Student: The target is a helix-hairpin-helix DNA-binding motif class 1 domain-containing protein from Bacillaceae.

Target sequence: MVDVKGAVAKPGVYEVAADARVRDVIALAGGLTDEADETKINLAAKVRDEMMIYVPAKDEAAPASDAVGKSPSDGARDGPQVAVNTATEEELMQLPGIGPAKAKAIIAYREEHGPFQRVEDLLNVTGIGEKTLEKLKPYLLVP

Starting minibinder: SPYYYDDELVDRIMDEFFQSPEYREWLRELREGKFGGNRRAAARKYYRLLKDYVEKQAAARRQ

Tutor: Every structure and binding effect here is inferred by computation, not observed.

Student: The first mutant has Arg39His and Arg40Ile in the binder's third helix. These arginines hydrogen-bond to the backbone of target Pro63 and Glu111, respectively. Is binding predicted to be stronger than at the start?

Tutor: No, predicted binding weakens, and no reliable pose emerges. Losing those long hydrogen-bond donors may matter, but neither swap is tested alone.

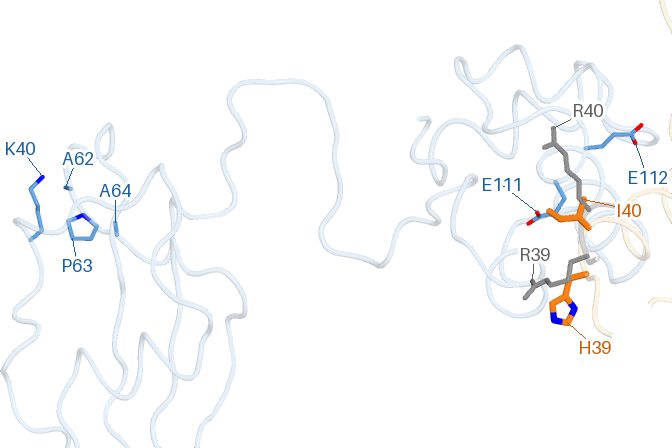
Arg39His and Arg40Ile near target Pro63, Glu111 and Glu112, with old side chains gray, new ones orange and target residues blue. Throughout, dashed lines are the polar contacts of just the one model drawn; a bond that most other predictions lack is treated as absent in the text.

Student: Asp11, in the binder's first helix, forms a salt bridge with target Lys102. Do Asp11Ala and Arg39Lys strengthen the modelled hold?

Tutor: No, it gets weaker, and the binder's placement is uncertain. Alanine cannot form that bridge, though the lysine may share the blame.

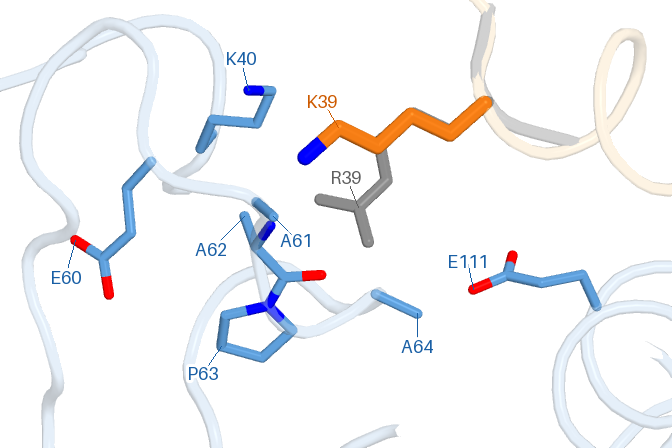
Arg39Lys overlaid on the earlier pose, near target Pro63 and Glu111.

Student: Binder Met14 rests against target Ala101, Lys102, Thr126 and Gly127. Would Met14Gln with Arg39Ile be a predicted upgrade?

Tutor: No, a downgrade, again without a trustworthy pose. Polar glutamine may suit that snug site poorly, but position 39 changes too.

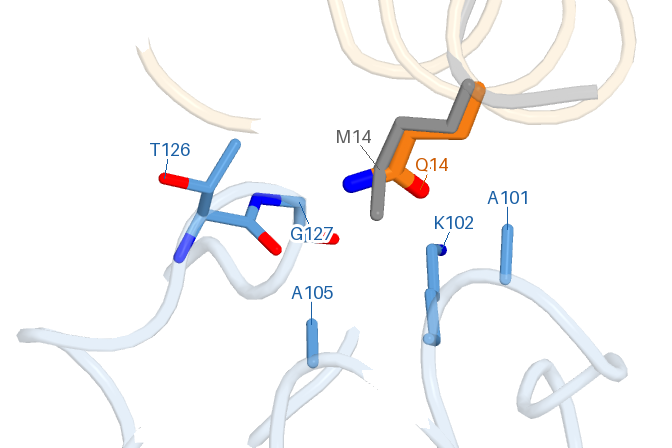
Met14Gln overlaid on the earlier pose, near target Ala101, Lys102, Thr126 and Gly127.

Student: Asp7, in the binder's first helix, only grazes target Gly129, Lys131 and Thr132. Would Asp7Glu improve our prospects?

Tutor: Yes, a predicted improvement, and it becomes the running best. The pose shifts, and Glu7 lies against target Gly129 and Lys131, hydrogen-bonding to the backbone of Glu130, Lys131 and Thr132 and to Thr132's side chain. The extra carbon probably lets its carboxylate reach the start of that target helix, where exposed backbone NH groups welcome negative charge.

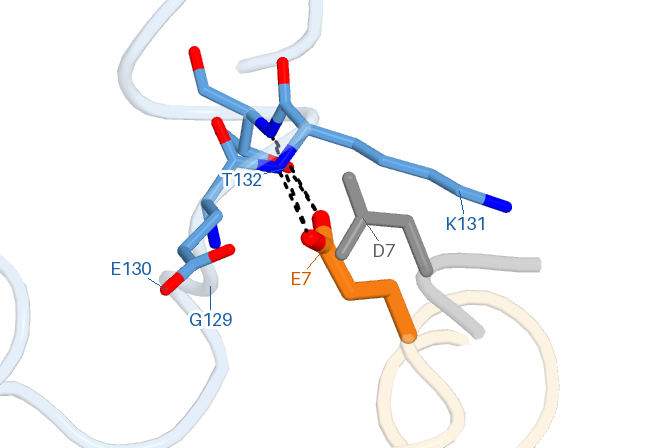
Asp7Glu beside target Gly129, Glu130, Lys131 and Thr132.

Student: Tyr46, in the binder's third helix, leans on target Lys104. Does Tyr46Phe bring stronger binding than the running best?

Tutor: No, predicted binding roughly matches it, so Tyr46 stays. The pose moves, but phenylalanine keeps that contact, suggesting the hydroxyl adds little here.

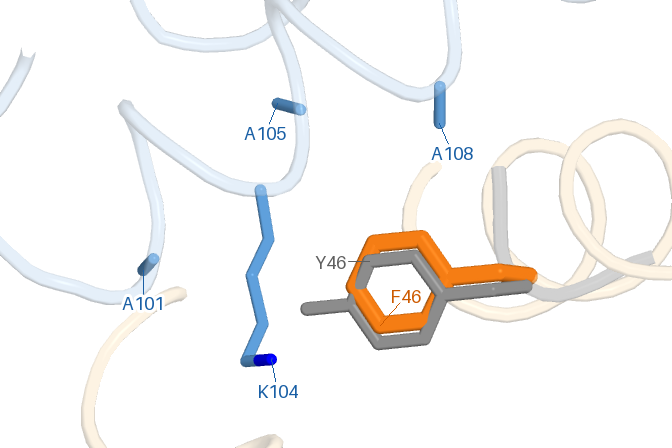
Tyr46Phe near target Lys104 and Ala108.

Student: Binder Asp15 brushes target Ala101, while Arg44 touches target Glu112 and hydrogen-bonds to Glu111's backbone. Do Asp15Gln and Arg44Val strengthen the hold?

Tutor: No, computed binding stays about level, and neither is kept. Gln15 remains peripheral, and Val44 touches target Glu112 but loses the hydrogen bond. In the shifted pose, binder Glu7 gains one to target Gly129's backbone, perhaps compensating.

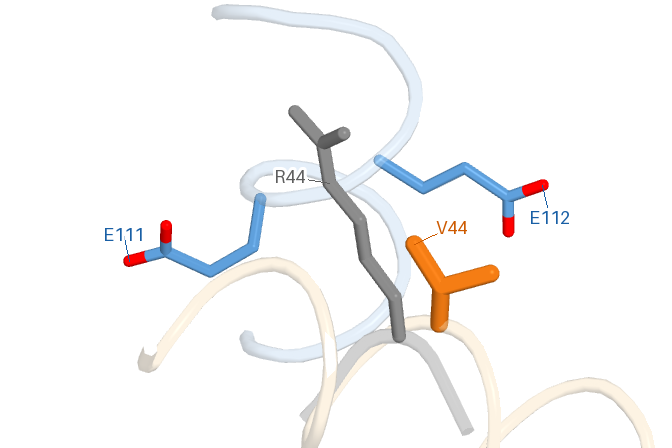
Arg44Val beside target Glu111 and Glu112.

Student: Phe18, in the binder's first helix, sits against target Pro100, Ala101 and Lys104. Suppose we swap in Phe18Leu. An upgrade?

Tutor: Yes, a predicted upgrade, and it is carried forward. Leucine touches the same residues, but the pose adjusts and binder Arg44 gains a salt bridge with target Glu112. A smaller hydrophobic side chain may let the binder seat better.

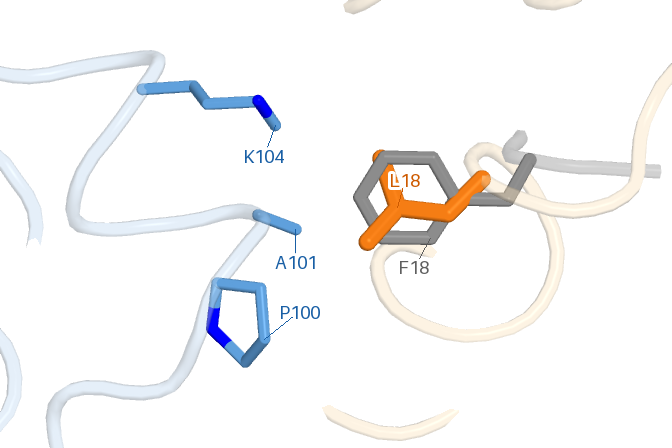
Phe18Leu against target Pro100, Ala101 and Lys104.

Student: Arg24, in the binder's second helix, has no lasting target contact. Tyr46 now touches target Lys104 and Ala108 and hydrogen-bonds to Ala101's backbone. Would Arg24Leu with Tyr46Phe improve things?

Tutor: Yes, a predicted improvement, and both join the running best. Leu24 makes no lasting contact either, and Phe46 keeps the packing without the hydrogen bond. The contacts don't explain the gain, and neither swap can claim it alone.

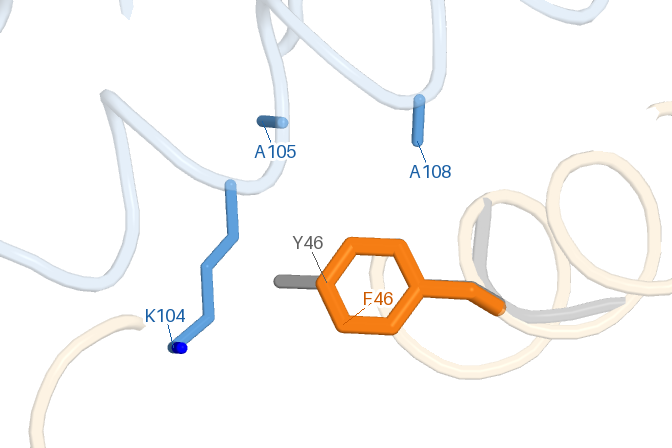
Tyr46Phe near target Lys104 and Ala108, with the old binder overlaid on the new pose.

Student: Binder Tyr23 skims target Lys104, and Arg39 now only skims target Glu111. Do Tyr23Val and Arg39Glu bring stronger binding?

Tutor: No, predicted binding weakens sharply, with no dependable pose. Glu39 might repel target Glu111, or losing the tyrosine might unsettle the binder's fold.

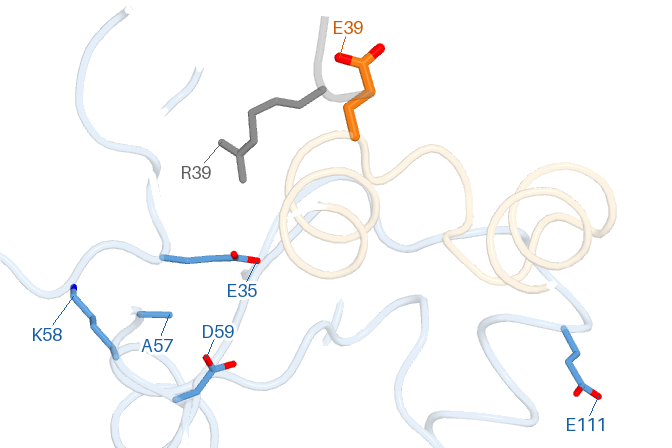
Arg39Glu near target Glu35, Asp59 and Glu111.

Student: Does Asp15Asn, at the binder position brushing target Ala101, strengthen the hold?

Tutor: No, modelled binding stays roughly where it was, so Asp15 remains. Asn15 grazes target Pro100 and Ala101, and binder Asp11 gains packing against target Lys102. Position 15 seems too peripheral for this swap to matter much.

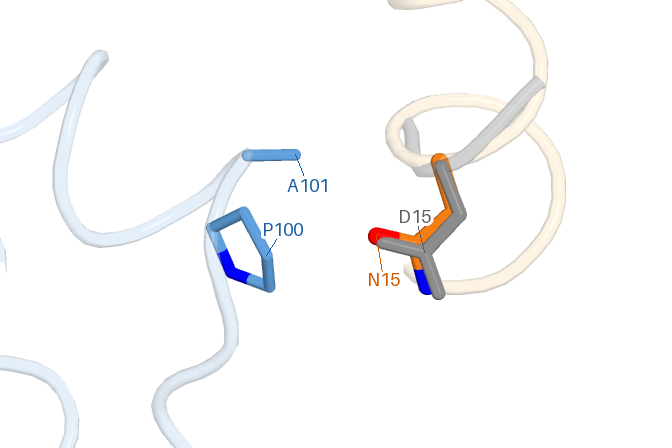
Asp15Asn near target Pro100 and Ala101.

Student: Binder Glu7 hydrogen-bonds to target Lys131 and Thr132, and Leu18 meets target Pro100, Ala101 and Lys104. Would Glu7Asp with Leu18Phe be an upgrade?

Tutor: No, a large predicted downgrade. Asp7 loses those bonds, probably for lack of reach, while Phe18 keeps the same neighbors. As the pose shifts, binder Arg44 loses its bridge to target Glu112, though Arg40 gains a hydrogen bond to target Glu111's backbone.

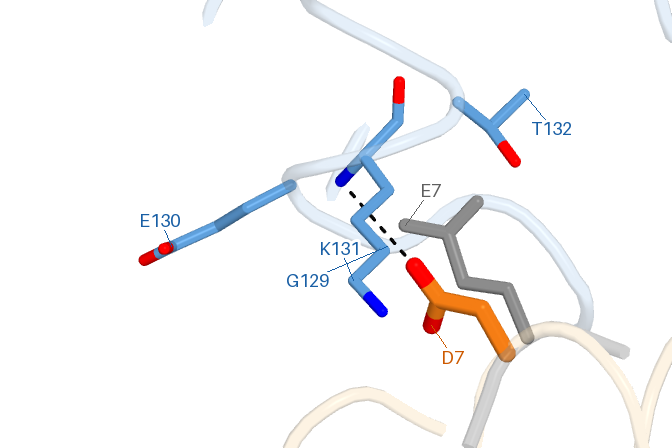
Glu7Asp near target Lys131 and Thr132, with the old binder overlaid on the new pose.

Student: Would Leu18Phe alone, at that same patch, improve on the running best?

Tutor: No, it is a major predicted setback by itself. The ring touches the same target residues, but the pose moves and binder Phe46 loses target Ala108. Its bulk plausibly disturbs packing nearby.

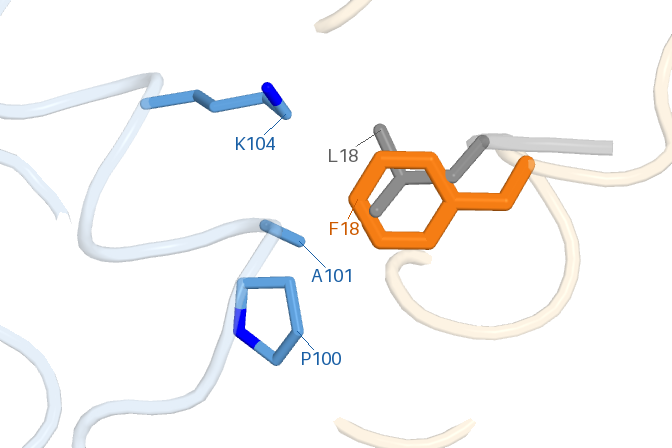
Leu18Phe against target Pro100, Ala101 and Lys104.

Student: Binder Glu7 still bonds to target Lys131 and Thr132, and Met14 lies between target Ala101 and Thr126. Do Glu7Leu and Met14Trp bring stronger binding?

Tutor: No, predicted binding falls steeply, and no convincing pose is found. Leucine's side chain cannot hydrogen-bond, and tryptophan may be too large; either could be responsible.

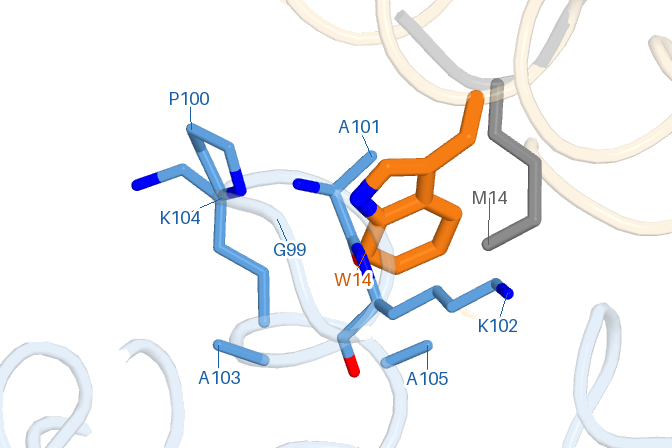
Met14Trp overlaid on the earlier pose, near target Ala101, Lys102 and Ala105.

Student: Binder Leu18 and Phe46 both touch target Lys104, and Phe46 also reaches Ala108. Do Leu18Phe and Phe46Tyr together strengthen the hold?

Tutor: No, the modelled hold gets much weaker. Phe18 keeps the same contacts, Tyr46 misses target Ala108, and binder Arg44 loses its salt bridge. Leu18Phe alone is also very costly, so tyrosine offers no apparent rescue.

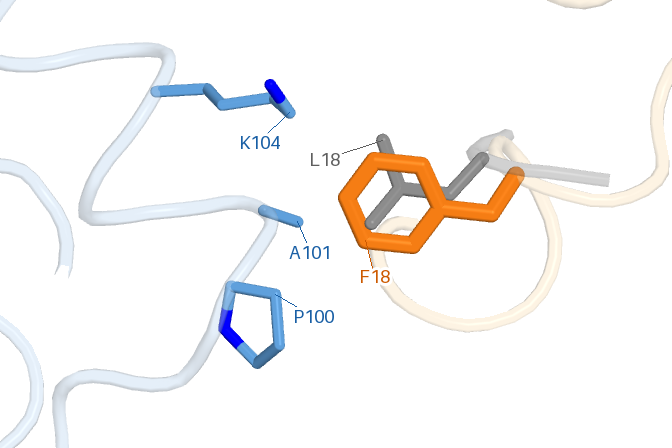
Leu18Phe beside target Pro100, Ala101 and Lys104.

Student: Suppose Glu7Asn replaces the binder's link to target Lys131 and Thr132, and Arg39Tyr its light touch on target Glu111. An upgrade?

Tutor: No, a predicted downgrade. Asn7 has no stable target contact, while Tyr39 still grazes Glu111. That points toward the shorter, uncharged asparagine, without isolating it.

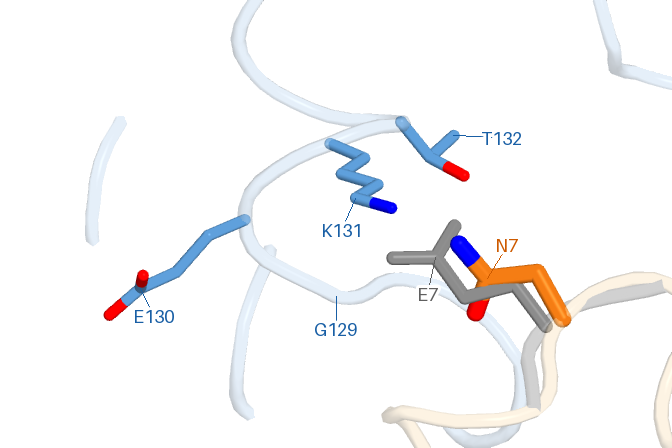
Glu7Asn near target Gly129, Glu130, Lys131 and Thr132.

Student: Lys51, in the binder's third helix, just reaches target Thr126, as Asp15 does target Ala101. Would Asp15Asn with Lys51Glu improve our prospects?

Tutor: Yes, a predicted improvement, and both are kept. The pose shifts, yet both contacts stay faint and don't explain the gain. Asp15Asn alone changes little, which suggests Lys51Glu or the combination matters.

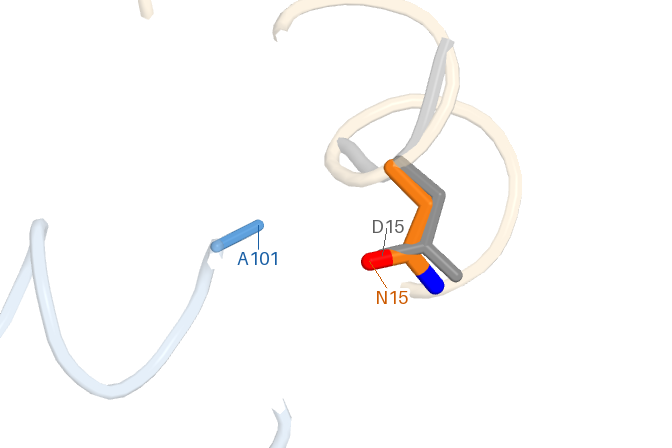
Asp15Asn near target Ala101, with the old binder overlaid on the new pose.

Student: Binder Met14 spans target Ala101, Lys102, Thr126 and Gly127. Does Met14Leu bring stronger binding?

Tutor: No, predicted binding weakens, so Met14 stays. In a shifted pose, leucine keeps target Ala101 and Lys102 but loses Thr126 and Gly127. Methionine's longer, unbranched chain probably bridges the site better.

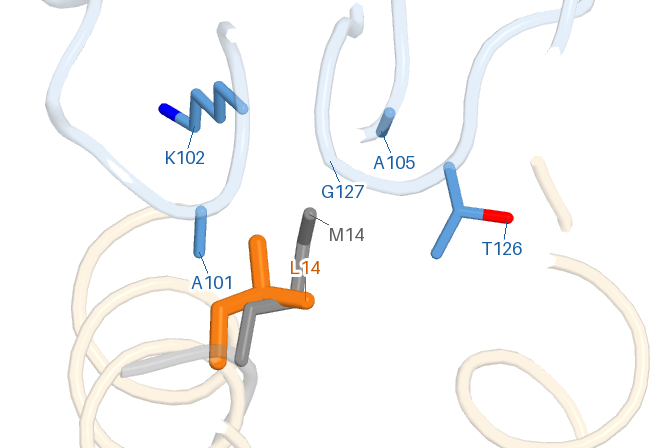
Met14Leu near target Ala101, Lys102, Thr126 and Gly127.

Student: Which design is best overall?

Tutor: The one carrying Asp7Glu, Asp15Asn, Phe18Leu, Arg24Leu, Tyr46Phe and Lys51Glu. It is predicted to bind far better than the start, with a confidently modelled interface.

Final sequence: SPYYYDEELVDRIMNEFLQSPEYLEWLRELREGKFGGNRRAAARKFYRLLEDYVEKQAAARRQ

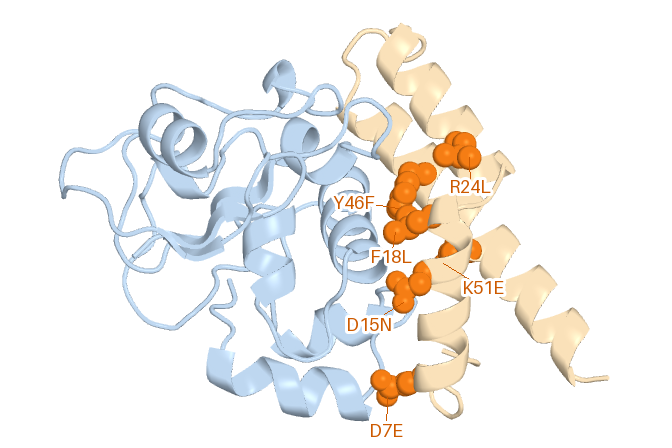
The final complex, with the target pale blue, the binder pale orange and side chains that differ from the start as orange spheres.

Student: What does this target want from a binder?

Tutor: On the binder's first helix, the predictions favor glutamate at 7 to reach the backbone of target Lys131 and Thr132, flexible methionine at 14 to span target Ala101 and Thr126, and compact leucine at 18 against target Pro100. Binder Asp11 pairs with target Lys102.

On the third helix, they favor keeping an aromatic ring at 46 against target Lys104 and Ala108, and arginines at 39, 40, 44 and 48 facing target Glu111 and Glu112, though 44 appears to tolerate valine in one paired swap. Binder Tyr47, never varied, packs against target Ala105 and Tyr109 and hydrogen-bonds to target Asn124 and Thr126.

They disfavor a shorter side chain at 7, leucine at 14 and phenylalanine at 18. Every mutant replacing binder Arg39 also fares worse, but each carries a second swap, so that warning is less certain.